Side-chain swaps in a minibinder against a MarR-type protein

The target is a bacterial HTH marR-type domain-containing protein.

Target sequence: MAVVSDDLLALENQVCFGLAVATRSVIALYRPMLAPLSLTHPQYLVMLALWERDPRSVKDLSATLQLEPATLSPLLKRLESTGYIVRKRRVSDERTLDVTLTPEGRALRAEAKTIPPRIVERLRLPMSELESLREGLNALVAAAVRAD

Starting minibinder sequence: SMNFEGLSAEEIAALAAEMVENPEKVSRDDVLRFLNVIDDNGEKLGPRADDLFNAVVAMIFDYFFL

In silico complex, binder last:
Amino acid sequence: MAVVSDDLLALENQVCFGLAVATRSVIALYRPMLAPLSLTHPQYLVMLALWERDPRSVKDLSATLQLEPATLSPLLKRLESTGYIVRKRRVSDERTLDVTLTPEGRALRAEAKTIPPRIVERLRLPMSELESLREGLNALVAAAVRAD
Amino acid sequence: SMNFEGLSAEEIAALAAEMVENPEKVSRDDVLRFLNVIDDNGEKLGPRADDLFNAVVAMIFDYFFL
């Protein structure tokens, strides 16, 4: 994104446009790397969350990933059909639906470890710039949530 | 809302392609239900089930910002 000029309505100055294009462009880099694993990008995000910690409730995944439960539901159903997760009612509280990795889902982590460095290599940006971008995105998201 | 009962593999593939090309003609809820249809028909779709699921998910996030 170029430095903002005097024209507040110029398309190249719009943060919203930059975010939309960056999202599509970066996610497109993931698709050929995720396809052999039978994962869409949002399912990859689900798996990232579960590799950090499982079990996780559907409500926790929804909040963590900022995806509505209605959106998350078919993604989880497909992940279960693929054999990477199971969904079970929590024994201590049957109103809670917990998501747990299968052995296959756990093993997939080793294959997925190659993805982040391949993405970094494709972007060809210094790590300092990627870190600054990540921190800026975190701040933007926090501001947007507060404004909501 | 759309009725997805009794679709053949070819009909599912054609509908997925139509949704991807014309997202303004379908509702958010119908598309999310259609993802379940692809999954439920994974056996008859065979290897292409992943490709179809991927394409519809990509369209959802590009168009509906879910």
């Amino acid at each position: 994104m170029a430095v903002v000029s005097d024209d507040l309505l110029a398309l190249e100055n719009q943060v919203c446009f930059g975010l939309a294009v960056a999202t599509r462009s970066v996610i497109a880099l993931y698709r050929p790397m995720l396809a052999p694993l039978s994962l869409t990008h949002p399912q990859y995000l689900v798996m990232l969350a579960l590799w950090e910690r499982d079990p996780r409730s559907v409500k926790d995944l929804s909040a963590t990933l900022q995806l509505e439960p209605a959106t998350l539901s078919p993604l989880l159903k497909r992940l279960e059909s693929t054999g990477y997760i199971v969904r079970k009612r929590r024994v201590s509280d049957e109103r809670t639906l917990d998501v747990t990795l299968t052995p296959e889902g756990r093993a997939l982590r080793a294959e997925a470890k190659t993805i982040p460095p391949r993405i970094v290599e494709r972007l060809r940006l210094p790590m300092s710039e990627l870190e600054s971008l990540r921190e800026g995105l975190n701040a933007l998201v926090a501001a947007a949530v507060r404004a909501d | 809302s759309m009725n997805f009962e009794g679709l053949s593999a070819e009909e599912i593939a054609a509908l997925a392609a139509e949704m991807v090309e014309n997202p303004e003609k379908v509702s958010r809820d119908d598309v999310l239900r259609f993802l379940n249809v692809i999954d439920d028909n994974g056996e008859k779709l065979g290897p292409r089930a992943d490709d179809l699921f991927n394409a519809v998910v990509a369209m959802i996030f590009d168009y509906f910002f879910l």

Every effect described here rests on a computed assessment of a predicted interface, so neither the structures nor the outcomes are measurements.

The first step is R28T, in the binder's second helix, and it ranks far worse than the start. The binder's Arg28 forms a salt bridge with the target's Glu68 and a hydrogen bond with its Thr71. With threonine there, the binder can no longer be placed reliably on the target. Threonine is short and uncharged, so it probably cannot replace either the reach or the charge of arginine. The starting design remains the current lead.

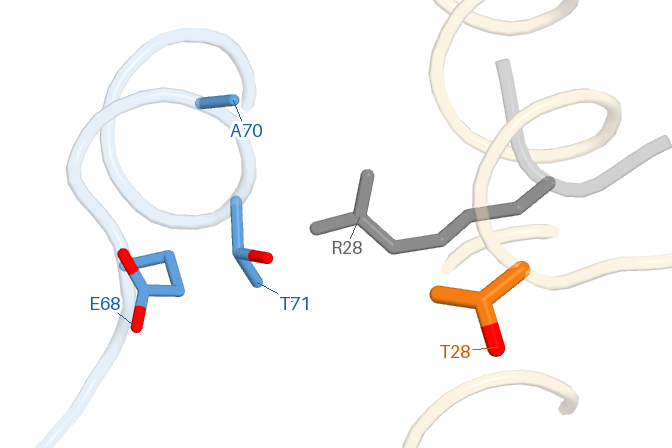
R28T beside the target's Glu68, Ala70 and Thr71, with the old side chain in gray, the new one in orange and target residues in blue. The close-ups each come from a single predicted structure, whose polar contacts are dashed; the discussion ignores those that don't recur across predictions.

Next comes A49M/V57I, in the third helix, and the result is a large predicted loss. The binder's Ala49 only grazes the target's Arg78, while its Val57 sits against the target's Thr40, Pro42 and Leu75. Both swaps add bulk, which may crowd a close fit, but the variant's position is uncertain and neither swap can be blamed alone.

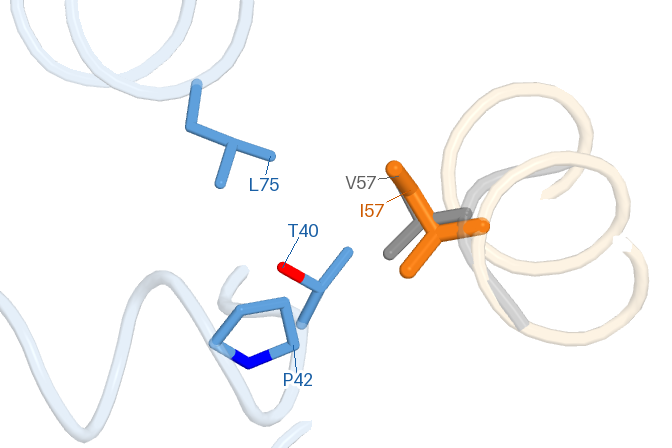
V57I near the target's Thr40, Pro42 and Leu75, with the variant overlaid on the earlier design's pose.

A58Y, also in the third helix, ranks far better. Alanine at this position hardly reaches the target's Arg31. Tyrosine lies against the target's Ile27, Arg31, Thr40 and His41, and makes a hydrogen bond to the backbone of His41. Nearby, the binder's Phe61 gains contact with the target's Thr71, while its Phe53 loses touch with the target's Thr40. The likely explanation is that the ring covers surface a methyl group leaves bare, with the hydrogen bond helping to hold it in place. A58Y is carried forward in the current lead.

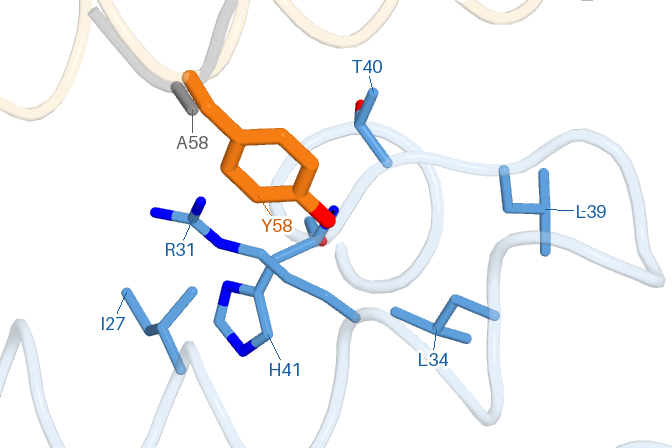
A58Y among the target's Ile27, Arg31, Thr40 and His41.

On that background, F53Y is predicted to be strongly deleterious. Phe53, in the binder's third helix, rests against the target's Arg78. Tyrosine keeps that contact and adds hydrogen bonds to the target's Gln43 and the backbone of its Pro74. Elsewhere, however, the binder's Asp39 loses its links to the target's Lys77 and Ser81, and the binder's Asp50 loses its hydrogen bond to the target's Ser38. Making room for the hydroxyl seems to disturb the surrounding polar contacts, at a cost the new bonds do not repay.

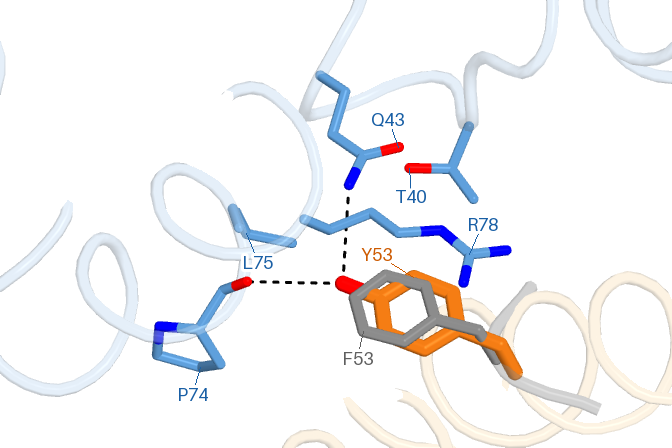
F53Y with the target's Gln43, Pro74, Leu75 and Arg78.

D39E lengthens an acidic side chain in the second helix by one carbon, and the variant is expected to be a much weaker binder. The binder's Asp39 forms salt bridges with the target's Lys77 and Arg78 and a hydrogen bond with its Ser81. Glutamate keeps the bonds to Arg78 and Ser81, but only leans on Lys77 without pairing with its charge. The hydrogen bond from the binder's Asp50 to the target's Ser38 also goes. Since the charge is unchanged, the problem is probably where the longer side chain puts it.

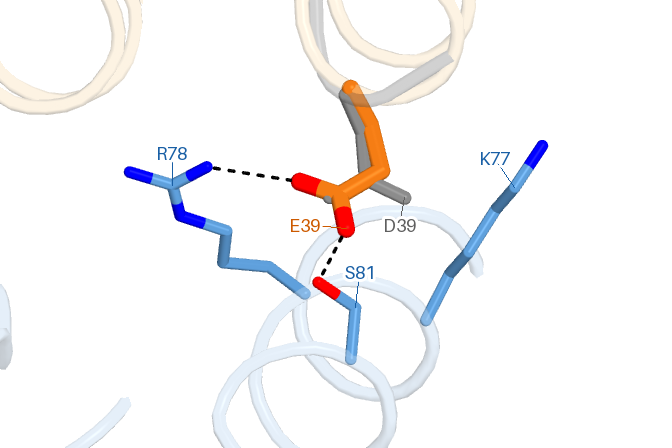
D39E facing the target's Lys77, Arg78 and Ser81.

One helical turn away, N36W ranks far below the current lead. The binder's Asn36 makes only glancing contact with the target's Pro74 and Lys77, and with tryptophan the prediction settles on no dependable arrangement of the two proteins. A light contact need not mean spare room, and the large indole ring may simply not fit.

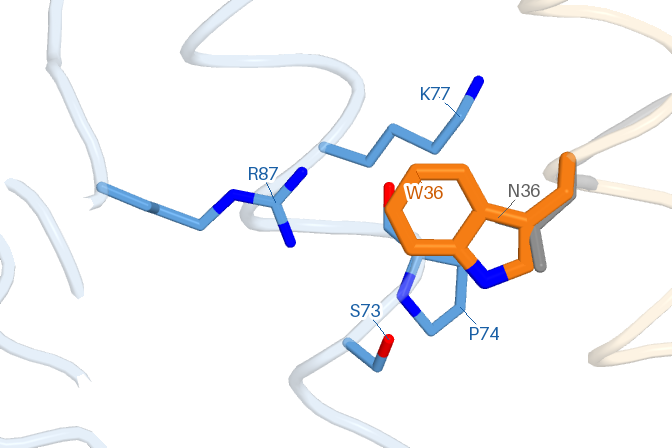
N36W near the target's Ser73, Pro74, Lys77 and Arg87, with the variant superimposed on the earlier design's pose.

The pair D40I/F65R brings a large predicted loss. In the current lead, Asp40 on the second helix pairs with the target's Lys77, and Phe65 near the end of the third helix touches the target's Thr71. One swap takes away an acid facing a lysine, and the other trades an aromatic ring for a positive charge. Either could hurt, and the modelled complex is too uncertain to tell them apart.

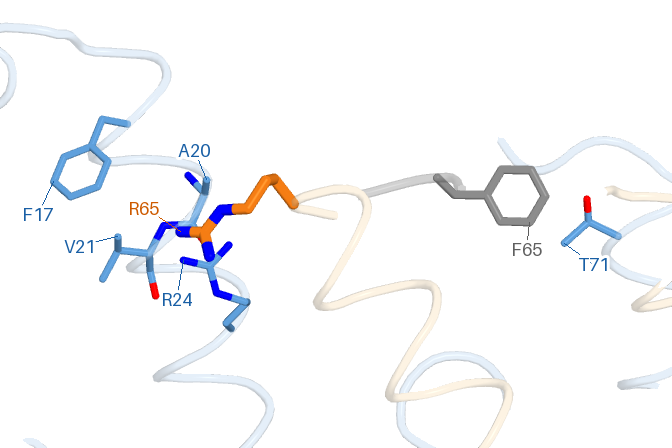
F65R with the target's Phe17, Val21, Arg24 and Thr71, shown with the variant placed in the earlier design's pose.

With Y58D, the design ranks far worse. Aspartate forms a salt bridge with the target's Arg31, but gives up the tyrosine's contacts with the target's Ile27, Thr40 and His41, including the backbone hydrogen bond. The binder's Phe53 picks up the target's Leu75, while its Asp39 loses the salt bridge to the target's Lys77. This patch appears to reward broad coverage more than a matching charge, and Tyr58 stays.

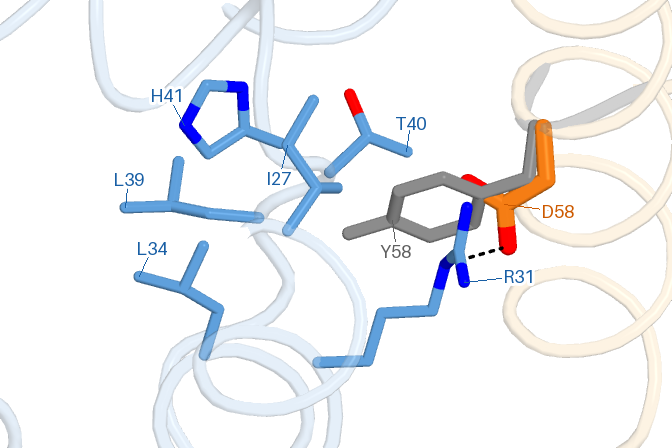
Y58D beside the target's Ile27, Arg31, Thr40 and His41.

The next swap, N36R, is predicted to be highly deleterious. Where the binder's small, neutral Asn36 brushes the target's Pro74 and Lys77, arginine leaves the binder without a trustworthy placement. A positive charge close to Lys77 could be unfavorable, though the similar result with tryptophan suggests that size alone may be enough.

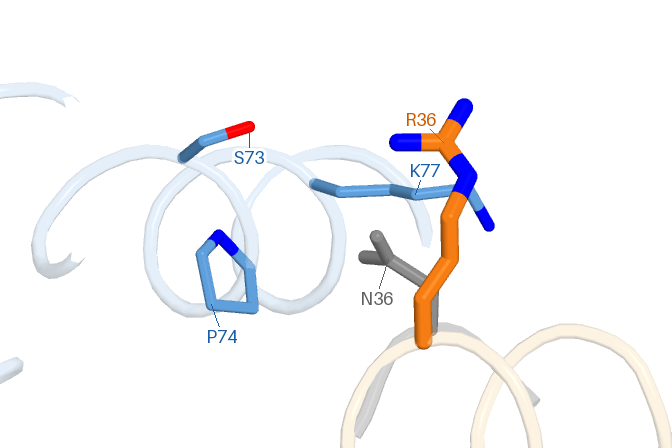
N36R next to the target's Ser73, Pro74 and Lys77.

G42E, farther along the second helix, gives a predicted gain. The binder's Gly42 has no lasting contact with the target, whereas glutamate reaches the target's Arg78 and forms a salt bridge. The binder's Asn36 also settles against the target's Lys77. The benefit plausibly comes from offering this basic patch another acid while leaving its existing partners in place. The current lead now carries A58Y and G42E.

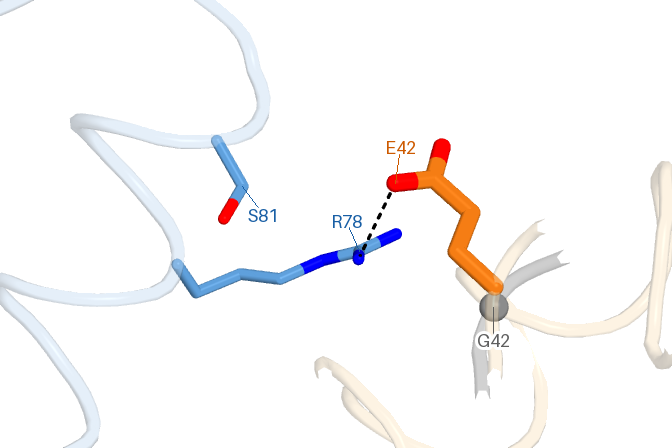
G42E with the target's Arg78 and Ser81.

N36D/D50P ranks far worse than this new lead. Before the swaps, the binder's Asn36 lies against the target's Lys77, and its Asp50 bonds with the target's Ser38 and Arg78. Afterward, no binding arrangement is predicted with confidence. Proline lacks the backbone hydrogen that helices use for bonding, so it could distort the third helix, but this step does not separate its effect from that of N36D.

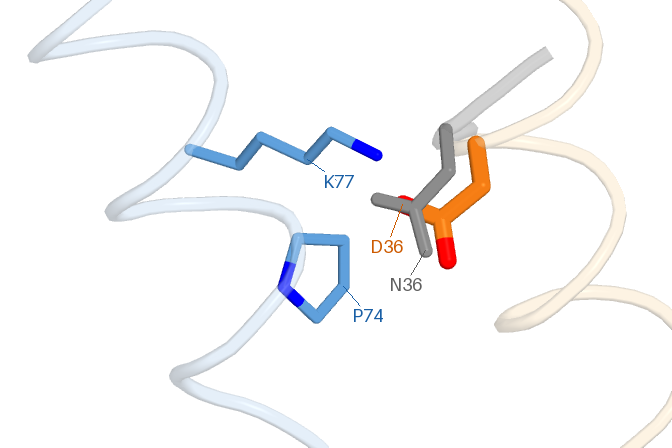
N36D beside the target's Pro74 and Lys77.

D39N removes a charge while keeping nearly the same shape, and it ranks worse. Asparagine still touches the target's Lys77 and Arg78 and finds a hydrogen bond to the backbone of its Pro74, but the aspartate's salt bridges and its bond to the target's Ser81 are gone. The neighbors adjust: the binder's Glu42 bonds to Ser81, its Asn36 meets Pro74, and its Phe53 takes over from its Phe61 against the target's Leu75. Taken with the larger drop for glutamate, this suggests that both charge and short length matter here.

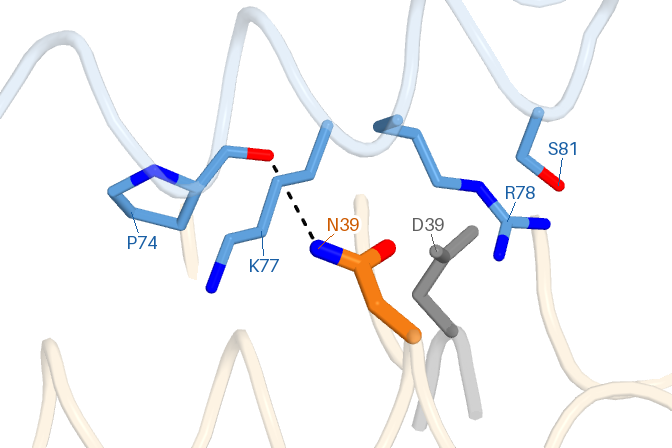
D39N among the target's Pro74, Lys77, Arg78 and Ser81.

Back in the third helix, Y58E is expected to make a much weaker binder. It removes the ring that lies across the target's Arg31, Thr40 and His41, and the resulting complex is too doubtful to read contacts from. Glutamate reaches farther than aspartate, but neither acid seems able to stand in for tyrosine's broad surface and hydrogen bond.

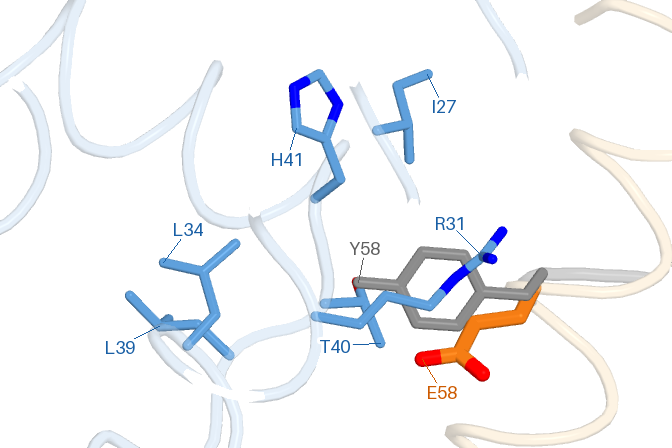
Y58E near the target's Ile27, Arg31, Thr40 and His41.

D39W produces a large predicted loss. The compact acid that engages the target's Lys77, Arg78 and Ser81 becomes a bulky, neutral ring, and the binder no longer docks convincingly. Tryptophan has neither the size nor the charge that the other swaps at this position point to, so Asp39 is kept.

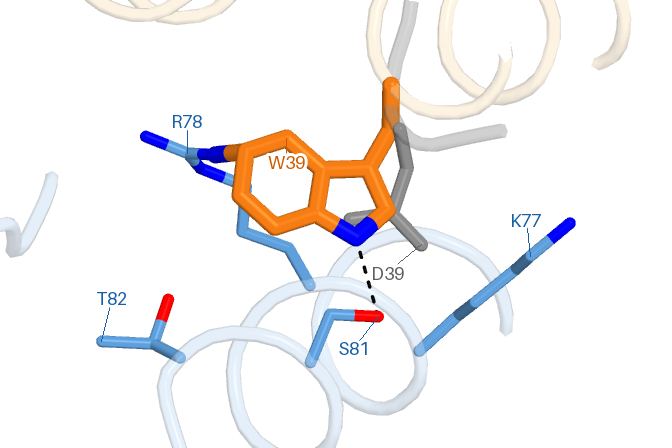
D39W with the target's Lys77, Arg78, Ser81 and Thr82.

D50Q, in the third helix, is predicted to be neutral. The binder's Asp50 has a hydrogen bond to the target's Ser38 and a salt bridge to its Arg78. Glutamine stays in touch with both, resting against Ser38 and hydrogen bonding to Arg78. A charge seems dispensable here, perhaps because the binder's Asp39 and Glu42 already pair with that arginine. With nothing gained, the current lead keeps Asp50.

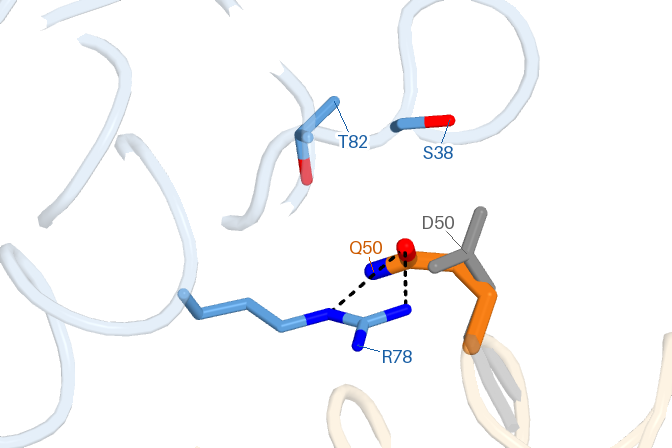
D50Q beside the target's Ser38, Arg78 and Thr82.

I60Y/F65Y puts two tyrosines into the third helix and is predicted to be beneficial. The binder's Ile60 has no consistent partner on the target, but Tyr60 lies against the target's Thr71 and hydrogen bonds to it. The binder's Tyr65 keeps the phenylalanine's contact with Thr71, adds the target's Leu67, and bonds to the backbone of the target's Glu68. The binder's Leu32 also gains contact with the target's Ala70. Rings tipped with hydroxyls seem to suit this partly polar surface, although the gain cannot be assigned to either swap alone. Both join the current lead.

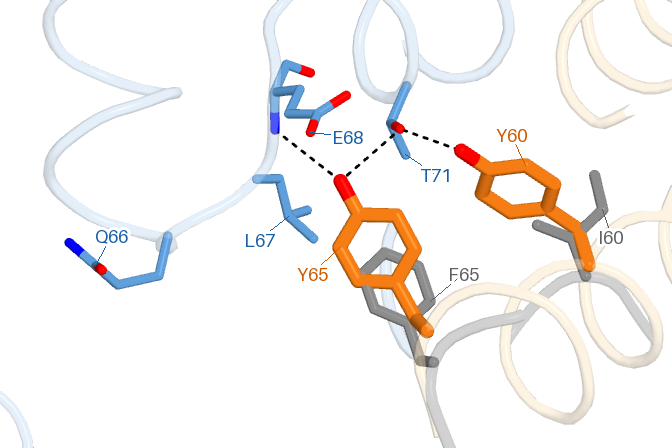
I60Y/F65Y with the target's Gln66, Leu67, Glu68 and Thr71.

The following step, Y58I/F61R, ranks far worse. The binder's Tyr58 covers the target's Arg31, Thr40 and His41, and its Phe61 nestles among the target's Pro42, Leu67, Thr71 and Leu75. With both rings replaced, the binder's position becomes uncertain. Lost aromatic packing is a likely cause, but the pair does not show how much each swap contributes.

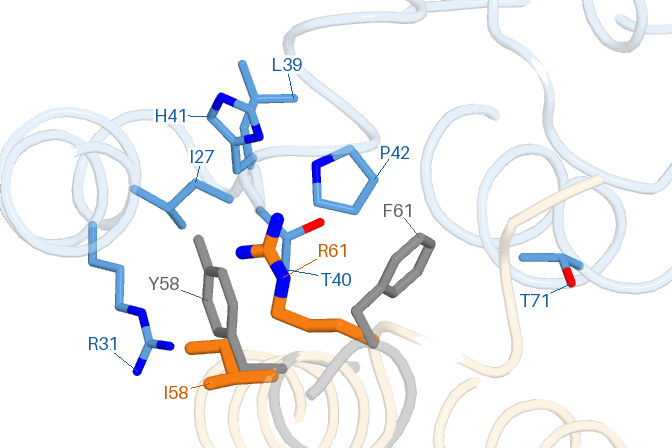
Y58I/F61R near the target's Arg31, Thr40, His41, Pro42 and Thr71, with the variant overlaid on the earlier design's pose.

F61R on its own is also a large predicted loss. Even with the binder's Tyr58 intact, no reliable complex emerges, so this swap is sufficient to do serious harm. The site formed by the target's Pro42, Leu67, Thr71 and Leu75 is mostly nonpolar, and arginine would probably have to bury its charge there without a partner.

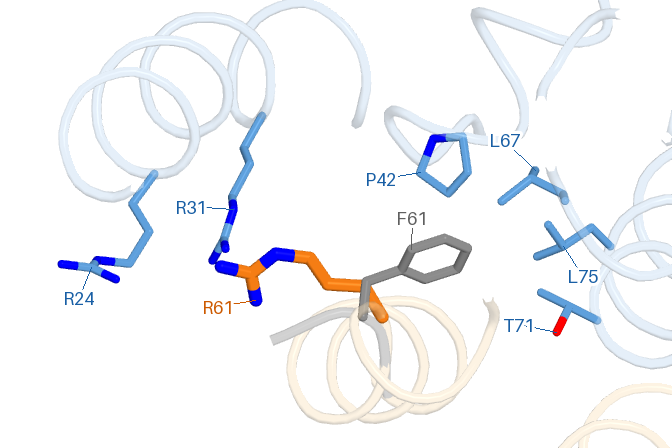
F61R among the target's Pro42, Leu67, Thr71 and Leu75, with the variant set into the earlier design's pose.

D50E/F61Y combines two chemically modest swaps and ranks far below the current lead. In place of aspartate's bonds, the binder's Glu50 only skims the target's Ser38, Arg78 and Thr82. The binder's Tyr61 keeps contact with the target's Pro42 but loses Leu67, Thr71 and Leu75. The binder's Asn36 and Tyr65 also come away from the target's Lys77 and Thr71, respectively. A hydroxyl may be unwelcome in the nonpolar site, but contacts erode at both swapped positions, so the cause stays open.

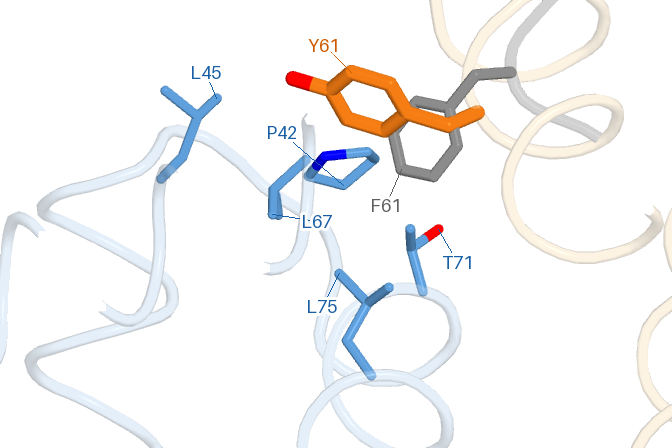
F61Y with the target's Pro42, Leu45, Leu67, Thr71 and Leu75.

The best design of the series carries G42E/A58Y/I60Y/F65Y. It ranks far better than the start, and its interface is predicted with confidence.

Final sequence: SMNFEGLSAEEIAALAAEMVENPEKVSRDDVLRFLNVIDDNEEKLGPRADDLFNAVVYMYFDYFYL

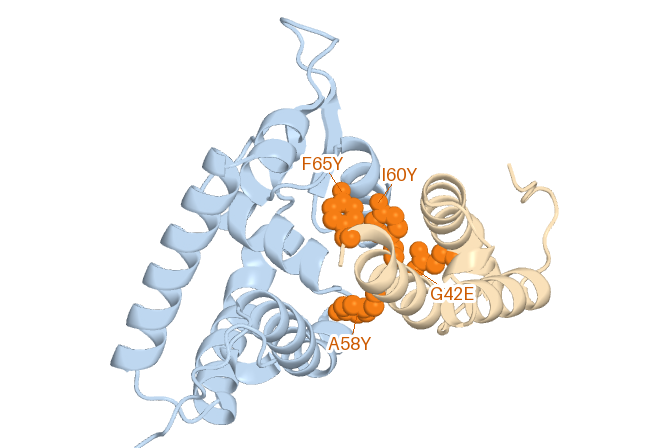
The whole final complex, with the target in pale blue, the binder in pale orange and the side chains that differ from the start as orange spheres.

Against this target, the predictions favor a third helix rich in aromatic side chains. The clearest gain comes from tyrosine at binder position 58, which covers the target's Arg31, Thr40 and His41 and bonds to the backbone there. Binder position 61 favors phenylalanine, facing the largely nonpolar site around the target's Pro42, Leu67 and Leu75. Tyrosines at binder positions 60 and 65, tested only together, add packing and hydrogen bonds around the target's Thr71.

On the second helix, the predictions favor well-placed charges: a short aspartate at binder position 39 for the target's Lys77 and Arg78, a glutamate at 42 for that same arginine, and an arginine at 28 for the target's Glu68. Binder position 50, which meets Arg78 from the third helix, accepts either aspartate or glutamine.

The changes they disfavor in the binder are large side chains at 36, a longer or uncharged residue at 39, acids at 58, arginine at 61 and an added hydroxyl at 53. Across the series, the predicted gains come from reaching unused target surface while keeping most existing contacts, and a new hydrogen bond or salt bridge is a poor trade when it displaces the interactions around it.